# A nanobody against a CENP-V/GFA domain protein

The starting design was a nanobody that sat against the CENP-V/GFA domain-containing protein of Ferrimonas marina, using all three CDR loops and part of its framework. All structures and binding outcomes here were computed, and none was measured.

Target sequence: MLISCHCGRVRVRFPHWPKRLTHCNCSICRRYASLWGYFTYSSLEIDGQEHLQTYVWGDRQIAFCHCRHCGCVTHYRPEPDCPDGRAAVNFQMAESAQVADIPVRRFDGADSWRYLD

Starting nanobody: QVQLQESGGGLVQAGGSLRLSCAASGNIYSINDVGWYRQAPGKEREFVAAIPHGGILLYADSVKGRFTISRDNAKNTVYLQMNSLKPEDTAVYYCASPLLDYWGQGTQVTVSS

Structure prediction before any mutation:
Amino acid sequence: MLISCHCGRVRVRFPHWPKRLTHCNCSICRRYASLWGYFTYSSLEIDGQEHLQTYVWGDRQIAFCHCRHCGCVTHYRPEPDCPDGRAAVNFQMAESAQVADIPVRRFDGADSWRYLD
Amino acid sequence: QVQLQESGGGLVQAGGSLRLSCAASGNIYSINDVGWYRQAPGKEREFVAAIPHGGILLYADSVKGRFTISRDNAKNTVYLQMNSLKPEDTAVYYCASPLLDYWGQGTQVTVSS
Repeated sequence: MLISCHCGRVRVRFPHWPKRLTHCNCSICRRYASLWGYFTYSSLEIDGQEHLQTYVWGDRQIAFCHCRHCGCVTHYRPEPDCPDGRAAVNFQMAESAQVADIPVRRFDGADSWRYLD
Repeated sequence: QVQLQESGGGLVQAGGSLRLSCAASGNIYSINDVGWYRQAPGKEREFVAAIPHGGILLYADSVKGRFTISRDNAKNTVYLQMNSLKPEDTAVYYCASPLLDYWGQGTQVTVSS
């Protein structure tokens, strides 16, 4: 399965559609308005990595990646690189029809670290 | 598959301390976003503590100041230090990565008067 940033330069390939998508309300996720699907980082194939810029913040354990040309937040990955670590793909990059049947759940990343629904 | 294994539960007198451990097995070298939850008999599972990415520590109000969550990335382990234990803390304690839907089997903590 393959989705891309708006300009097409960064392409993310993943092994399966996630069973759910996550809308997180934590400080950084709410600013990105992201819609996360979770994977083991080594399960992802990312083309166009030369077009990525990263933002690393806080305890510096994850890197948020965006296309430097179109600004699209594409995914986040472990920092430092850990192939078995958790990654997240931003499914706002998918066409609406591709994700229409995938439930979206709200996660309280700001306070109680649990799904609200 | 990632497995989460709790240990360190047991029987303790009120005012005492326990340290719970949650070890991730398999090829996981980073145990990010693991939290602790508990369930007393006849009650719903409730949040206890978590270490979200960014290093912000989250605690339920009922445990603030008494419980401390920490992690050791070299051991791929998350800890819950429980001090000043009360009978109301009696529950099965679970560690979990809820974003990946991985839950441990639980460890019993019993606090006697």

Residues are numbered sequentially along each chain, without an antibody numbering scheme. Binder D33, F47, A50, P52, L58, P98 and L99 surrounded target W113, and L99 also reached target Y38, F107 and Y115. Binder D33 and R71 formed salt bridges with target R86 and D59, respectively. Each new design mutated the incumbent, the best binder up to that point.

## CDR3 and the CDR1–CDR2 surface

L100I, in CDR3, ranked about level with the start, which remained the incumbent. Leucine had rested against target Y38 and R86, whereas isoleucine only grazed them and R20. Binder L99 gained a backbone hydrogen bond to target Y115, which may have compensated.

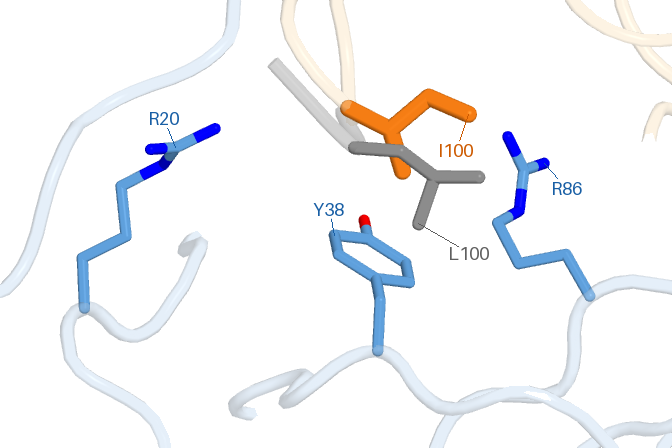
L100I near target R20, Y38 and R86, with the old side chain gray, the new one orange and target residues blue. Only one of the repeated predictions is pictured each time, with dashes for its possible hydrogen bonds; some don't hold up in repeat predictions, and the text doesn't count them.

N32Y+H53M outperformed the start in silico and became the incumbent. In CDR1, tyrosine settled against target Q61, which asparagine had only brushed. In CDR2, methionine kept histidine's contact with target I62 and added Q61 and P78. Both side chains plausibly covered this partly nonpolar surface more fully, although their contributions could not be separated.

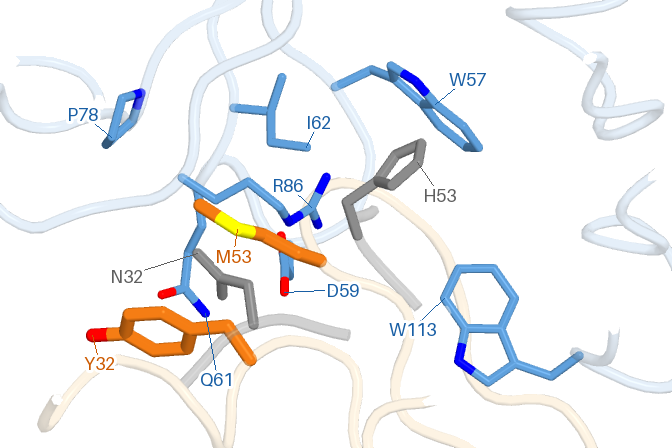
N32Y+H53M beside target Q61, I62, P78 and R86.

P98G was predicted to bind more weakly than the incumbent. The CDR3 proline had lain against target F107 and W113, while glycine offered only a backbone hydrogen bond to target R86. The nanobody moved, and binder D33 lost its salt bridge. The proline ring probably both filled space and held the loop in shape.

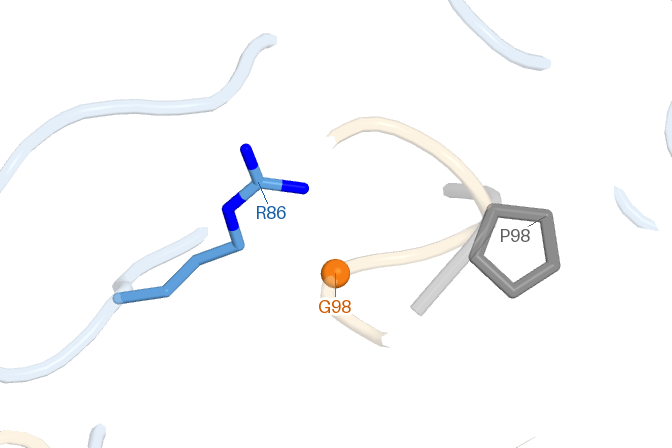
P98G near target R86, with the old binder laid onto the new pose.

With Y29L in CDR1, the design ranked lower. Tyrosine had touched target C82 and G85; leucine kept G85 but exchanged C82 for R86. The longer aromatic side chain may have spanned this target loop better.

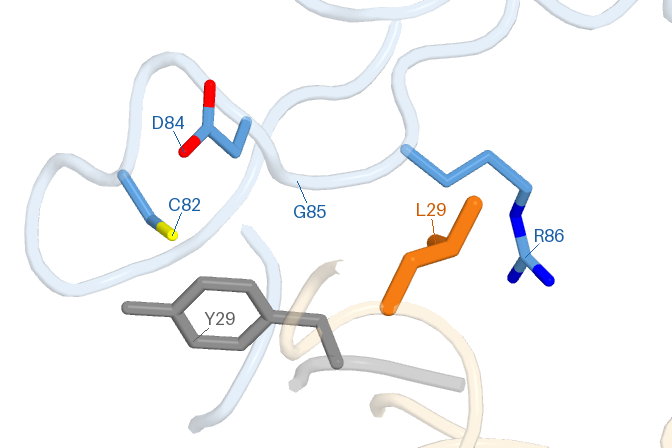
Y29L beside target C82, D84, G85 and R86.

## CDR2 and its neighbours

G54R underperformed in silico. The backbone of this CDR2 glycine had hydrogen-bonded to target W57 and D59. Arginine instead reached target C26 and the G109 backbone, and binder G55 lost its backbone pairing with target D59. The new reach apparently did not repay the disruption to this close-fitting turn.

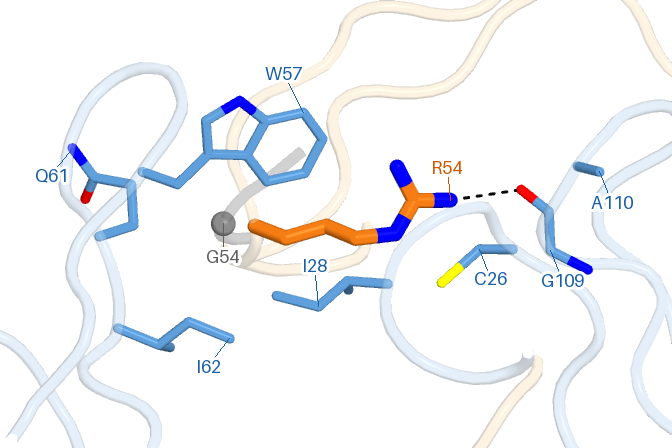
G54R among target C26, W57, G109 and A110.

L58I+L99E ranked far lower. In CDR2, L58 had touched target A110 and W113, while L99 had lain among the target's aromatic rings. No reliable pose emerged, so the new contacts were unknown. Burying a charge against nonpolar rings is generally costly, but either mutation could have been responsible.

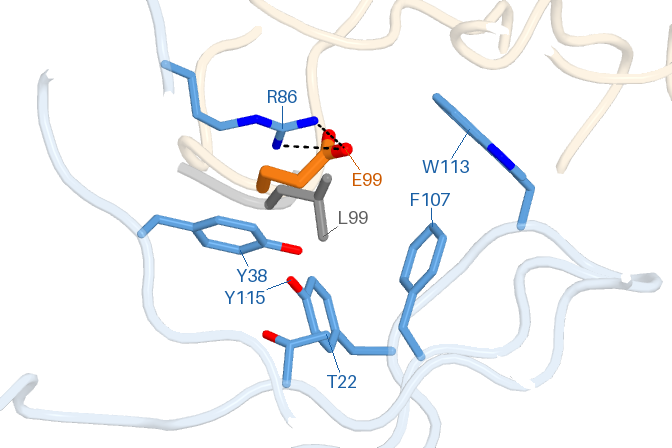
L99E, one of the paired mutations, with target Y38, F107, W113 and Y115.

Predicted binding weakened with G55A in the CDR2 turn. Alanine retained glycine's backbone pairing with target D59 and added contact with W57, but binder Y32 came away from target Q61. Even a methyl group may have been enough to disturb the fit.

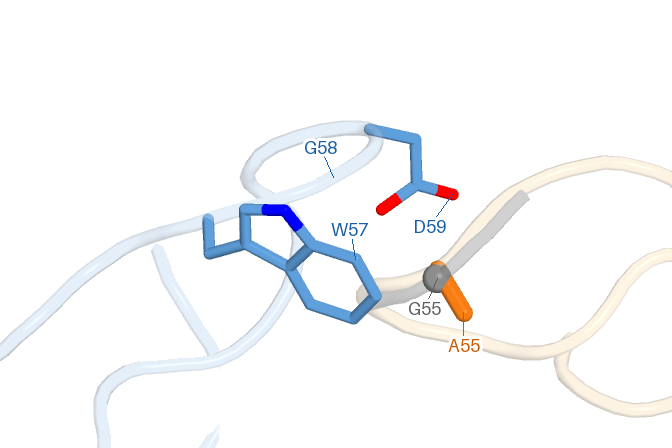
G55A beside target W57, G58 and D59.

Y32D also ranked below the incumbent. It removed the ring that had leaned on target Q61 and placed a negative charge near target D59. Repulsion and lost surface contact probably both contributed.

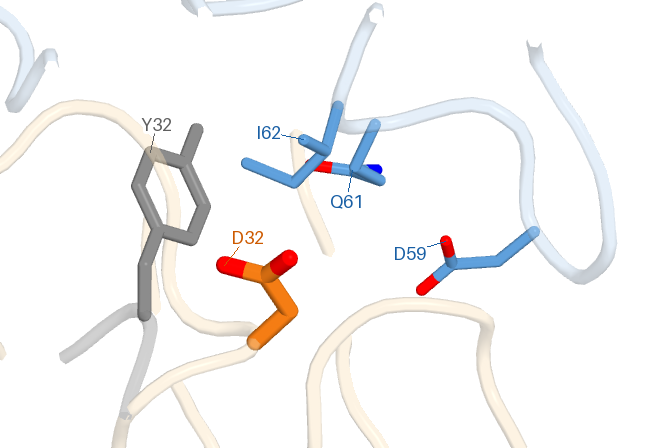
Y32D near target D59, Q61 and I62.

M53P+L58K was predicted to bind much more weakly. Proline touched target W113 but gave up methionine's contacts with Q61, I62 and P78. Lysine replaced leucine's nonpolar contacts with a hydrogen bond to the target A110 backbone. Two hydrophobic footholds changed together, so neither could be blamed alone.

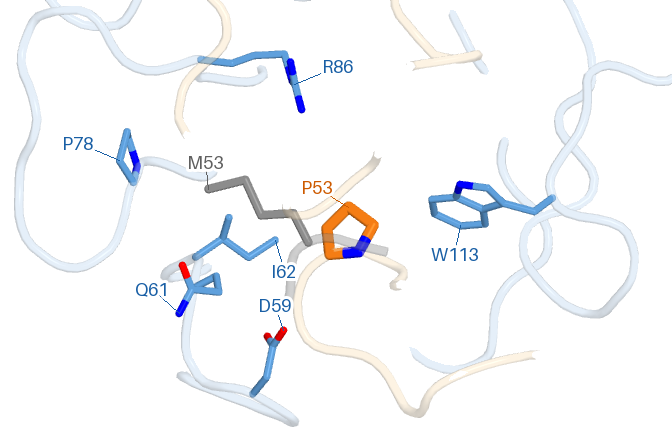
M53P, one of the paired mutations, with target Q61, I62, P78 and W113.

L58V on its own underperformed by a wide margin in silico. Valine lost leucine's hold on target A110 and W113 and merely skimmed D111. Since both residues are hydrophobic, the result suggested that position 58 needed sufficient reach as well as nonpolar character.

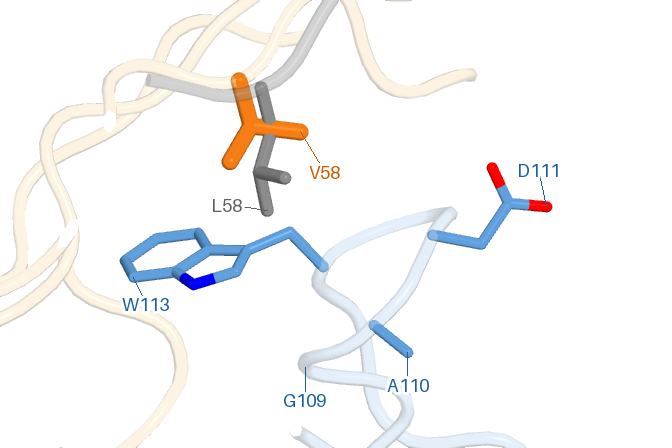
L58V beside target A110, D111 and W113.

## The aromatic patch and the CDR2 turn

L99Q ranked lower than the incumbent. Glutamine kept leucine's contacts with target Y38 and F107 and made a backbone hydrogen bond to R20, but no longer met W113 or Y115. A polar amide was probably a poor match for these aromatic surroundings.

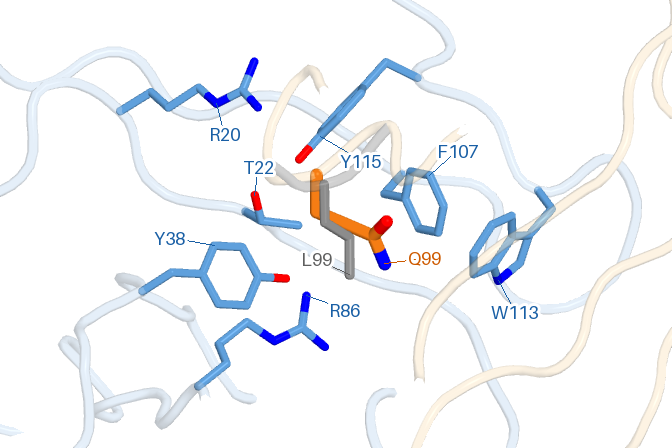
L99Q among target R20, Y38, F107, W113 and Y115.

For G55D, the prediction was weaker binding. Aspartate touched target G58 but lost glycine's backbone pairing with D59. An acid beside an acid was unlikely to help, though the earlier alanine result suggested that having a side chain at all was unfavorable here.

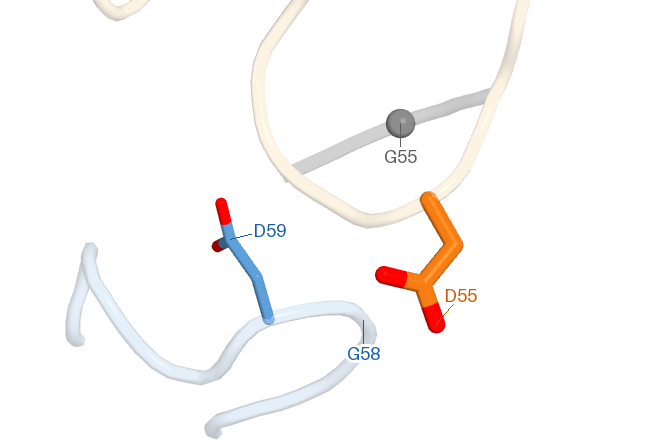
G55D near target G58 and D59, with the old binder laid onto the new pose.

P52A, in CDR2, ranked higher and joined N32Y+H53M in the incumbent. Alanine touched target W113 just as proline had. The gains lay elsewhere: binder Y32 now reached target I62 and R86 and hydrogen-bonded to the R86 backbone, although a few other loop contacts disappeared. Removing the proline ring may have let the loops settle differently.

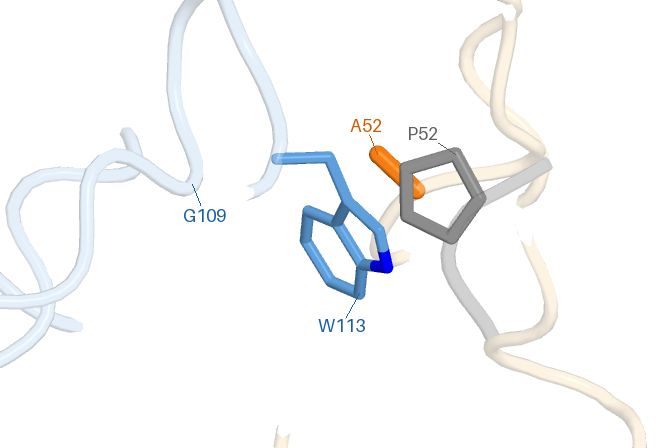
P52A beside target G109 and W113.

L58F+P98D performed about the same in silico and was not kept. Phenylalanine preserved leucine's contacts with target A110 and W113. Aspartate left proline's place against target F107 and W113 for R86, while binder D33 lost its salt bridge to that arginine. The pair was tolerated, but one mutation could have masked the other's effect.

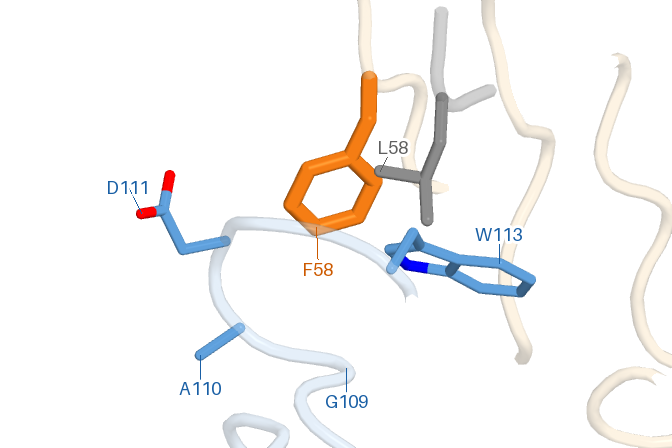
L58F, one of the paired mutations, with target A110, D111 and W113.

G55S+L58N ranked far below the incumbent. Serine lost glycine's hydrogen bond to target D59 and hardly met Q61, while asparagine made no lasting contact with the target. The nanobody repositioned, and binder Y32 lost target I62 and its bond to the R86 backbone. The result fitted the earlier sensitivity of both positions without separating them.

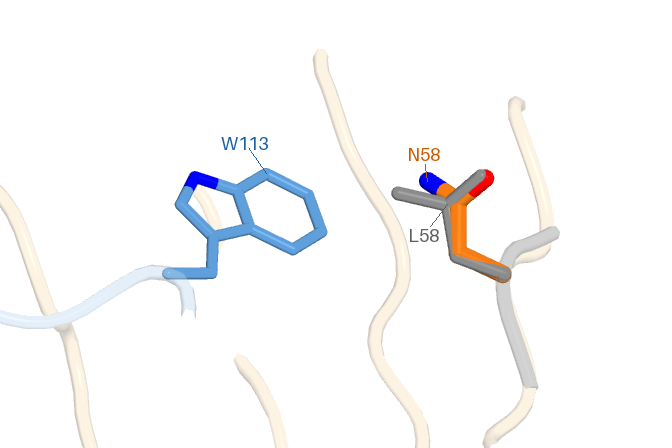
L58N, one of the paired mutations, near target W113, with the old binder laid onto the new pose.

## CDR3 and CDR1 around target R86

L99P was predicted to bind more tightly and was carried forward. Proline kept leucine's contact with target Y38, gave up F107 and added a backbone hydrogen bond to Y115. Binder Y32 and P98 each gained a hydrogen bond to target R86, and Y32 also reached target Y76, though binder L100 left target Y38 and R86. A compact, nonpolar proline may have stiffened CDR3 in a useful shape.

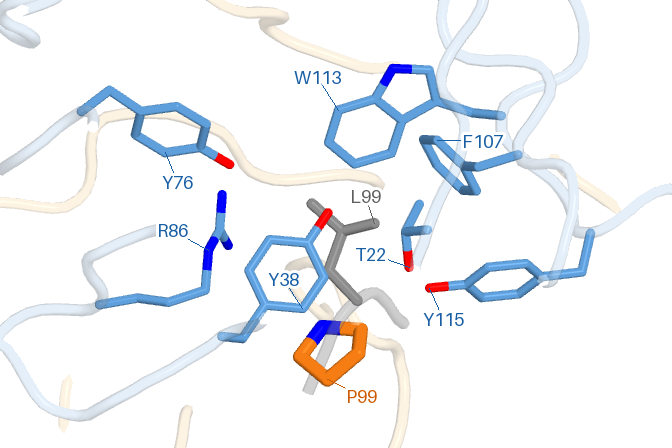
L99P among target Y38, R86, F107 and Y115.

P99W fell far behind this incumbent in silico. Tryptophan touched target Y38 and R86 but lost proline's hydrogen bond to Y115. Binder Y32, L58 and P98 also lost interactions, suggesting that the bulky ring displaced its neighbours.

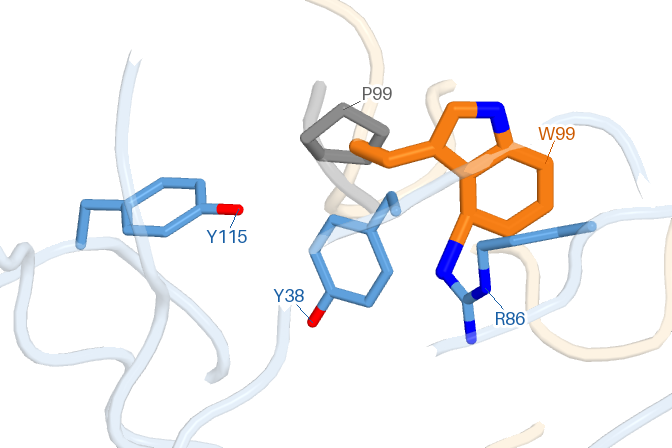
P99W beside target Y38, R86 and Y115.

Y32N, a return to the original residue, ranked lower. Tyrosine had spanned target Q61, I62, Y76, P78 and R86, hydrogen-bonding to the arginine. Asparagine reached only Q61 and I62, with a hydrogen bond to the Q61 backbone. This reversal isolated tyrosine's value in this background, whereas methionine's separate contribution remained untested.

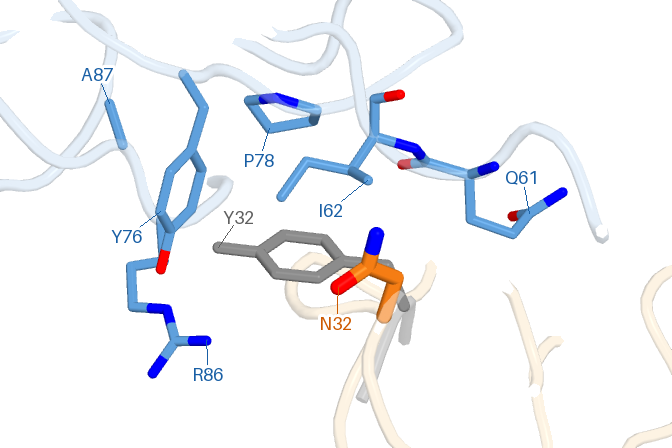
Y32N among target Q61, I62, Y76, P78 and R86.

## What the target asks of a binder

The best design carried N32Y+P52A+H53M+L99P. It ranked far above the start, and its interface was predicted with confidence.

Final nanobody: QVQLQESGGGLVQAGGSLRLSCAASGNIYSIYDVGWYRQAPGKEREFVAAIAMGGILLYADSVKGRFTISRDNAKNTVYLQMNSLKPEDTAVYYCASPPLDYWGQGTQVTVSS

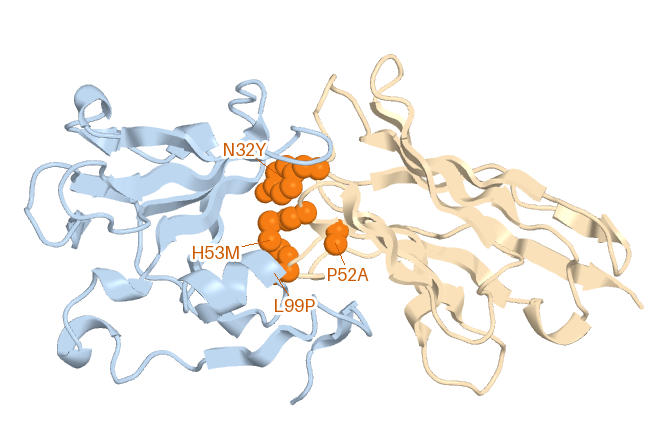
The final complex, with the target pale blue, the binder pale orange and the side chains that differ from the start as orange spheres.

The predictions favored a largely nonpolar enclosure for target W113, supplied by binder F47, A50, A52, L58 and P98. Position 58 needed reach: leucine served, and phenylalanine was tolerated in a paired mutation. Alanine was preferred to proline at binder position 52, while prolines suited positions 98 and 99 beside the target's aromatic rings.

Across target Q61, I62, Y76 and R86, the models favored binder Y32, which combined a broad ring with hydrogen bonding. It was accompanied by M53 against target W57, I62, F64 and Y76, and by Y29 against the target's C82 loop. Glycines at binder positions 54 and 55 let the backbone approach target D59. Binder D33, R71 and D101 formed salt bridges with target R86, D59 and R20, respectively, although none of those three binder residues was mutated.

The predictions argued against side chains at binder positions 54 and 55, acids near target D59, a shorter residue at 58, glycine at 98, leucine at 29, and polar or very bulky residues at 99.